A protein surface that mixes small polar side chains, aromatic rings and arginines poses an awkward chemical problem. A binder has to cover the nonpolar parts closely while replacing the hydrogen bonds that the polar parts give up when water leaves. The surface here belonged to a helix-turn-helix transcriptional regulator from Emticicia, possibly to a single domain of it, and the binder was an antibody Fv. All structures and binding outcomes below were predicted by computer, and none was measured in an experiment.

Target sequence: MKLPDKKFIAMTIEIIEANYDNKDFGCPELCEALGMSRSHIHRKIKKAFNTSTSGFILQIRMEKAKEFLMQKNQKISSIAHKVGFSDANYFSRSFSTFYGISPIRYRQMLMKSRD

Starting heavy and light chains: VH: DVQLQESGPSLVKPSQTLSLTCSVTGDSVTSGLWSWIRKFPGNRLEYMGYVNPLGEPGYNPSLKSRISITRDTSKNQYYLDLNSVTTEDTATYYCANNSDGYWGQGTLVTVSA VL: DIVLTQSPATLSVTPGNSVSLSCRASQSVSDYLHWYQQKSHESPRLLIKYASERASGIPSRFRGRGRGTRFRLSINSVETEDFGMYFCQQLFDEISTFGGGTKLEIK

The two are predicted to dock like this:
């Protein structure tokens, strides 16, 4: 089955945003939801977003994590679970490897700028 | 089996731009944080900056007006440009992925008239 | 900037004895601290990541401890190949910093 690029992009983002908090959601689940083979989705994601399928899911999770970090009343461990990580340490390292700054330090910088 | 290899000039004149390339094999430059680090005579290490998975750079404030880090995902390479060099920029330059402990072999760049 | 102060600057040890190297941060870096070894004419080699986790292929005689501002690297029963420079690096802040190093001399 062949989807137009604009519709593929919108559907992919919609599915990931509906499921990013589920630790068991990944590439197989996205493929099933789109009705497309893993290789087909990988090629379309690479073309559209210049990354792997797993990399794009991670990107969405990390962007949602940044939004949660803006809320000063949320613990890092709670944010980890809300973005689909079962281990808070693994979440923190993933965030740091993705953005180049620890989630605690990122929040500290956000709170300074809001004063 | 990840390998990083620096390439570029070993001698640069003051006021010129130092340009280096890091060629990466065994992993993608879109996967993780890719850095430039330099070691001065006397064994002092300085973290210069990085490019992240989104292609967004981060720079050491001491270099911010002079440094640019970019990438080419089709070649799986990332680059360092350091403008307006002086003799104080003489160092061994490394490309690195620090979270996984991968470093290039380093390239000595000498800045002299 | 987060400053990392390593001590001692030089440490002389007879092979077979144990040593401990110190790295102190000017503010908390949680466990975001790596330890490296660098021998002459070689690239840095990652020994310990995140304060206490040995990197792949690193012998068990290397052990890291610490959290916050105070960190130690222990080398149990120093071997002749352990000679060289040791650096700590913080990855807590956006721009990483390194300690000044400890030179391990084997006598």

Residues are numbered sequentially along each chain, without an antibody numbering scheme. At the start, the heavy chain lay mainly against target F98 to G100, also reaching target N50 and Q59. The light chain met target S92, R93 and the stretch from I101 to R105. Each step was compared with the parent, meaning the best design up to that point.

The first step, S to D at light position 30 in CDR-L1, gave a large predicted loss. The serine had made no steady contact with the target, and the variant could not be placed reliably, so contacts did not explain the result. One possibility was that a carboxylate sat poorly near the nonpolar target I104.

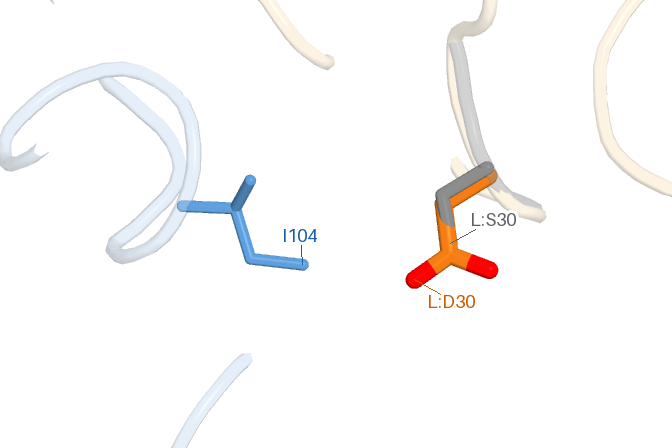
S to D at light position 30 is overlaid on the parent's pose near target I104, with the old side chain gray, the new one orange and target residues blue. The close-ups each come from a single predicted structure, whose polar contacts are dashed; the text follows the consensus of the predictions, so the two can differ.

Changing F to L at light position 92 in CDR-L3 was predicted to weaken binding. The phenylalanine had rested against target S102, I104 and R105. Leucine kept only R105 among these, and although its backbone still hydrogen-bonded to S102, the bond between the two backbones disappeared. Light D93 also stopped lying closely against target R105. New contacts, from heavy Y50 to target G100 and from light Q27 to target R105, did not compensate. The broad ring apparently filled this spot better than a smaller hydrophobic group. The parent was kept.

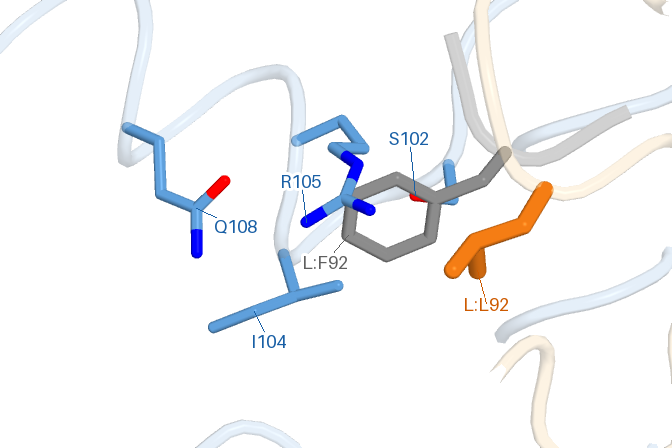
F to L at light position 92 is shown with target S102, I104, R105 and Q108.

The next step combined L to I at heavy position 33, Y to E at heavy 50, Y to F at light 32 and Y to W at light 50, and predicted binding was far weaker. In the parent, these residues had respectively touched target G100, hydrogen-bonded to the target Y99 backbone, hydrogen-bonded to the target S92 backbone and leaned on target R93. The substitutions removed hydroxyls and altered shapes together. With no dependable structure for the variant, no single one could be blamed.

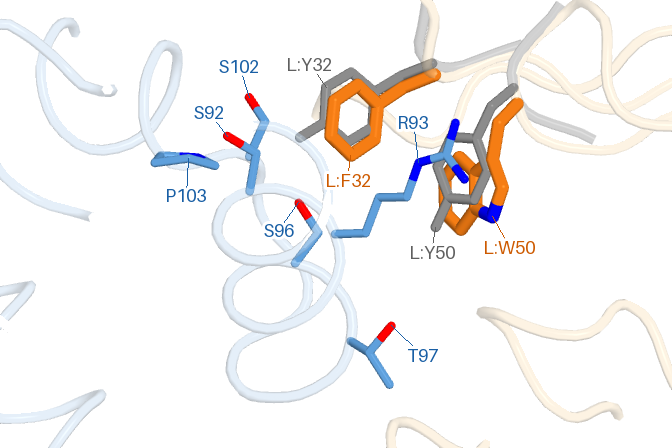
Y to F at light position 32 and Y to W at light 50 are overlaid on the parent's pose beside target S92, R93, S96, T97, S102 and P103.

On its own, L to I at heavy position 33 in CDR-H1 was computed to be strongly unfavorable. Isoleucine kept the contact with target G100 and even added target T97, so the contacts offered no explanation. These isomers are similarly hydrophobic, but isoleucine branches closer to the backbone. Glycine lets a partner approach its main chain closely, and the fit there may have depended on exact shape.

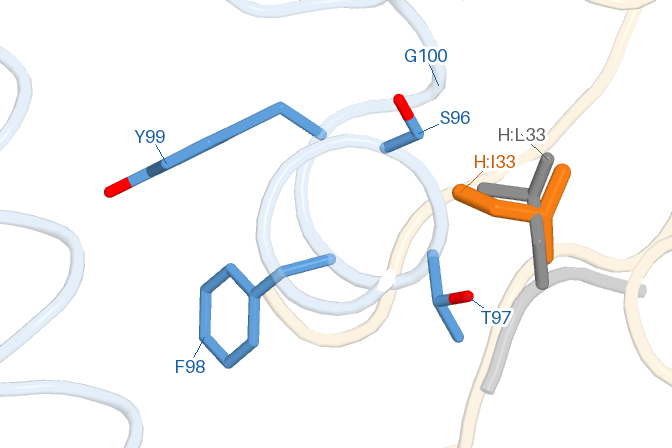
L to I at heavy position 33 is shown against target S96 through G100.

A large predicted loss followed L to R at heavy position 33, L to Q at heavy 54, Y to F at light 32 and F to Y at light 92. No reliable complex emerged. The leucines that had met target G100, Q59 and F98 became charged or polar, light 32 lost its hydrogen-bonding hydroxyl, and light 92 gained one near target I104. Any of these could have contributed.

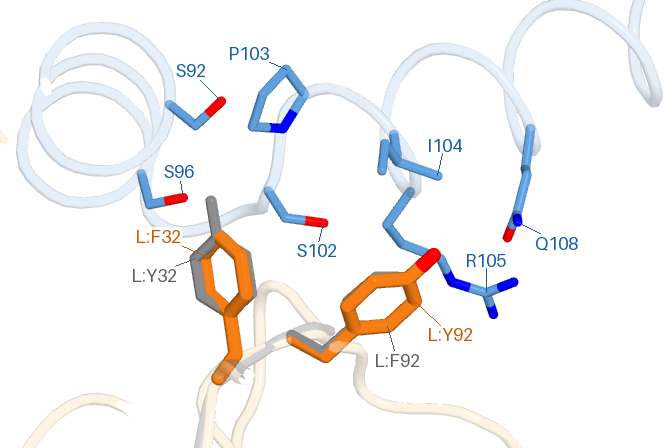
F to Y at light position 92 and Y to F at light 32 are overlaid on the parent's pose near target S92, S96, S102 to R105 and Q108.

The variant with G to D at heavy position 32, L to V at heavy 33, P to F at heavy 53 and F to P at light 92 was expected to be a much weaker binder. Its placement was uncertain, leaving only general chemistry as a guide. Aspartate added charge where glycine had grazed target T97, valine shortened the reach toward target G100, and phenylalanine added bulk beside target F98. Proline, lacking an amide hydrogen, could have disturbed backbone bonding to target S102.

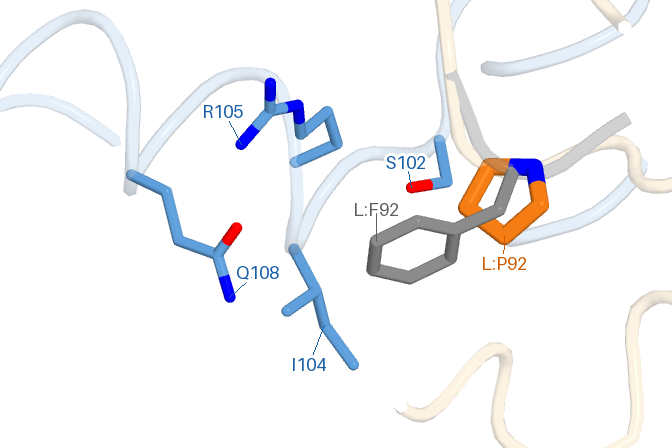
F to P at light position 92 is overlaid on the parent's pose with target S102, I104, R105 and Q108.

Substituting T to L at heavy position 30 in CDR-H1 was predicted to weaken binding greatly. Threonine had only brushed target N50. In the variant the antibody sat differently on the target, and leucine brushed target I9 instead. Such light contacts did not explain the shift, but they showed that a peripheral residue could influence the whole modelled arrangement.

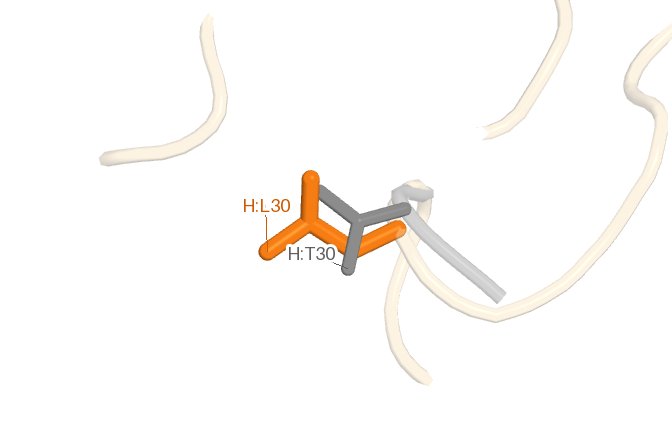
T to L at heavy position 30 is shown with the parent laid onto the variant's pose, with no target residue near enough to draw.

With Y to S at light position 50 in CDR-L2, predicted binding was much weaker. The tyrosine had lain against target R93, whereas serine formed a hydrogen bond to it. An aromatic ring offers a broad face to arginine's chain and flat charged head, and a small hydroxyl was probably a poor exchange for that. The starting design remained the parent.

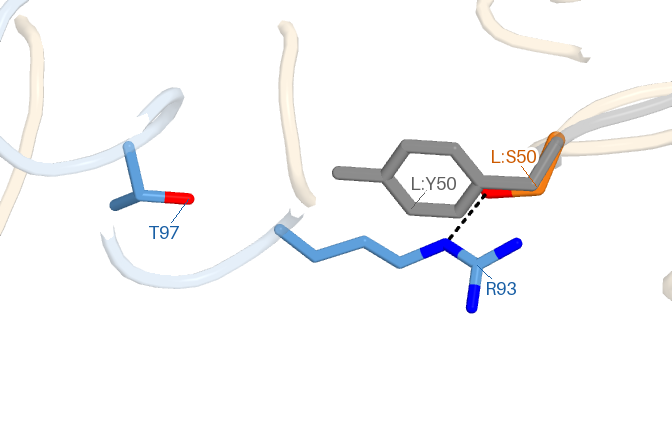
Y to S at light position 50 is shown with target R93 and T97.

The following step made P to T at heavy position 57, S to N at heavy 99, D to N at light 31 and Y to W at light 32, and it was computed to be favorable. In CDR-H3, heavy S99 had scarcely reached target T97, while the longer asparagine hydrogen-bonded to both S96 and T97. Light Y32 had touched target S102 and bonded to the S92 backbone. Tryptophan gave up that bond but spread across target S92, S96, S102 and P103.

Heavy 57 had no steady contact before or after, and light 31 lost a faint one with target R93. Elsewhere, heavy L33 gained target T97, and the side chain of light F92 traded target S102 for Q108. The asparagine at heavy 99 and the tryptophan were plausible contributors, but this step could not separate them from the rest. All four substitutions passed into the new parent.

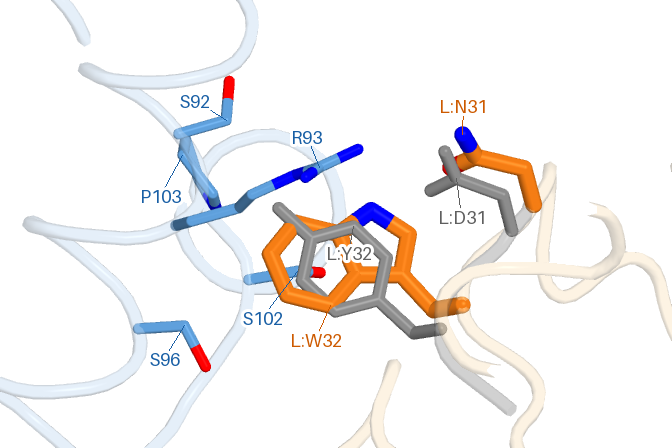
Y to W at light position 32 and D to N at light 31 are shown with target S92, R93, S96, S102 and P103.

Together, G to R at heavy position 32, L to E at heavy 33, L to D at heavy 54 and D to Y at light 93 produced a large predicted loss. The variant had no trustworthy docking arrangement. It put charges where uncharged residues had met target T97, G100, Q59 and F98, and it removed the carboxylate that formed a salt bridge with target R105. Their individual costs were not resolved here.

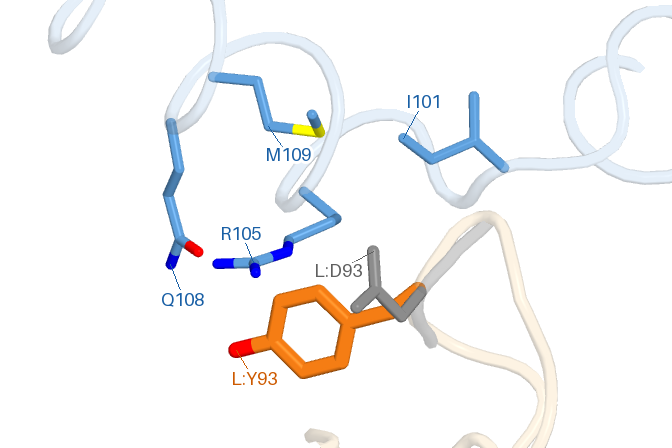
D to Y at light position 93 is overlaid on the parent's pose beside target I101, R105, Q108 and M109.

The single substitution L to N at heavy position 54 in CDR-H2 was expected to make a weaker binder. Leucine had spanned target Q59 and F98, but asparagine touched only F98. The amide is similar in size yet polar, and it probably covered this patch less well while gaining no hydrogen bond to the target. Leucine stayed.

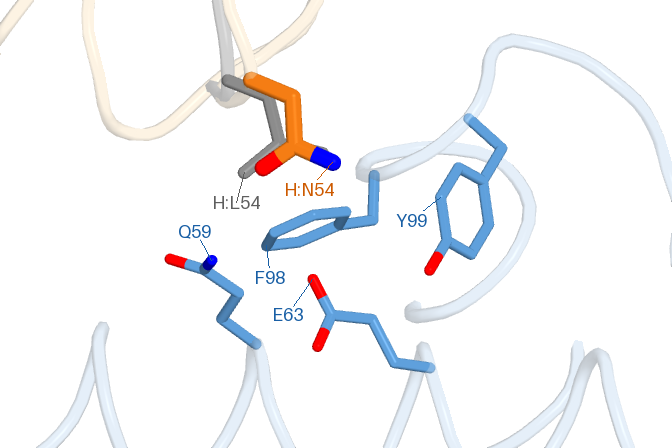
L to N at heavy position 54 is shown with target Q59, E63, F98 and Y99.

Changing N to T at heavy position 98 in CDR-H3 was predicted to strengthen binding. Neither residue made steady contact with the target, so any explanation had to be indirect. Threonine may have helped shape the loop that presented heavy N99. This variant became the parent.

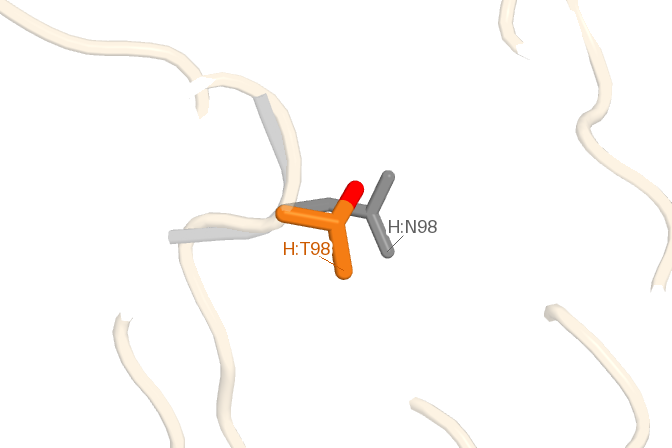
N to T at heavy position 98 is shown, with no target residue close enough to appear.

Reverting W to Y at light position 32 was computed to be unfavorable. In this parent, tryptophan covered target S92, R93, S96, S102 and P103, and tyrosine retained only S102. Heavy N52 also lost its hydrogen bond to the target F98 backbone, heavy N99 lost its bond to target S96, and light F92 left target Q108. This step isolated the value of tryptophan in this background, suggesting that the larger ring helped seat both chains. It was retained.

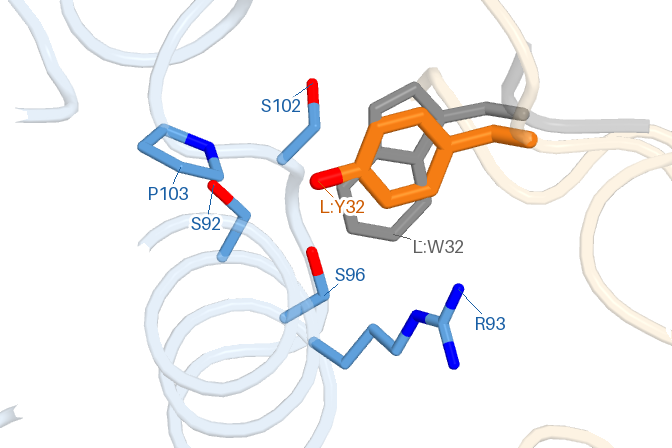
W to Y at light position 32 is shown with target S92, R93, S96, S102 and P103.

Predicted binding was far weaker after L to I at heavy position 33, L to W at heavy 54, F to D at light 92 and D to G at light 93, and the complex could not be modelled with confidence. The set included the isoleucine that had already fared badly alone. It also added bulk near target F98, replaced the ring beside target I104 with a charge and removed the salt bridge partner of target R105.

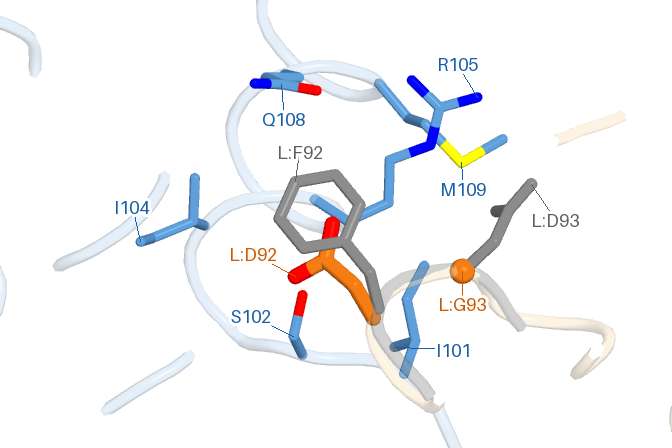
F to D at light position 92 and D to G at light 93 are overlaid on the parent's pose near target I101, S102, I104, R105, Q108 and M109.

Alone, L to E at heavy position 33 gave a large predicted loss, with no reliable placement on the target. Leucine had nestled against target T97 and G100, neither of which could neutralize a buried carboxylate. Taken with the isoleucine result, this suggested that the position needed both nonpolar character and leucine's shape.

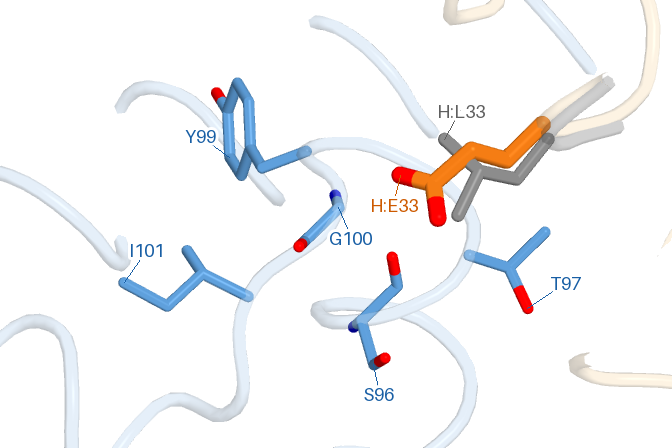
L to E at heavy position 33 is overlaid on the parent's pose with target S96, T97, Y99, G100 and I101.

The best design overall carried P to T at heavy position 57, N to T at heavy 98, S to N at heavy 99, D to N at light 31 and Y to W at light 32. Its interface was modelled confidently, and it was expected to be a much stronger binder than the starting antibody.

Final heavy and light chains: VH: DVQLQESGPSLVKPSQTLSLTCSVTGDSVTSGLWSWIRKFPGNRLEYMGYVNPLGETGYNPSLKSRISITRDTSKNQYYLDLNSVTTEDTATYYCANTNDGYWGQGTLVTVSA VL: DIVLTQSPATLSVTPGNSVSLSCRASQSVSNWLHWYQQKSHESPRLLIKYASERASGIPSRFRGRGRGTRFRLSINSVETEDFGMYFCQQLFDEISTFGGGTKLEIK

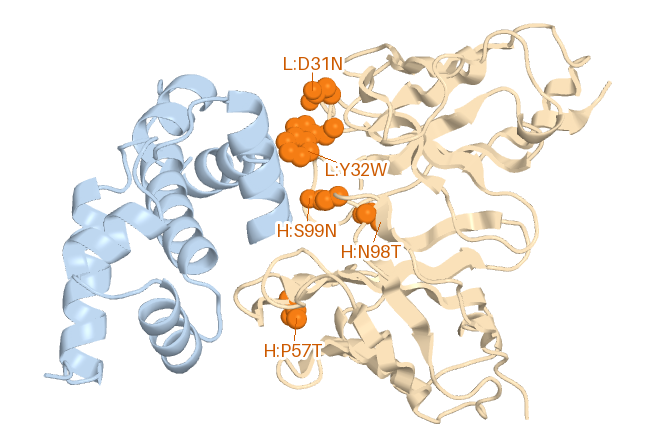
The final complex is shown with the target pale blue, the binder pale orange and the side chains that differ from the start as orange spheres.

For this target, the predictions favored broad aromatic faces on the light chain: tryptophan at 32 over the patch around target S96 and P103, tyrosine at 50 against target R93, and phenylalanine at 92 beside target I104 and R105. On the heavy chain they favored leucine at 33 against target T97 and G100, leucine at 54 across target Q59 and F98, and threonine at 98 away from direct contact.

The favored design also held polar contacts that were never tested singly. Heavy N99 bonded to target S96 and T97, heavy Y50 and N52 to the backbone of target Y99 and F98, and heavy T73 to target N50. Light E53 and D93 paired with target R93 and R105. The predictions argued against shrinking the aromatic residues, putting charge or early branching at heavy 33, and making heavy 54 polar. They also disfavored aspartate at light 30 and leucine at heavy 30, although both positions lay at the edge of the interface.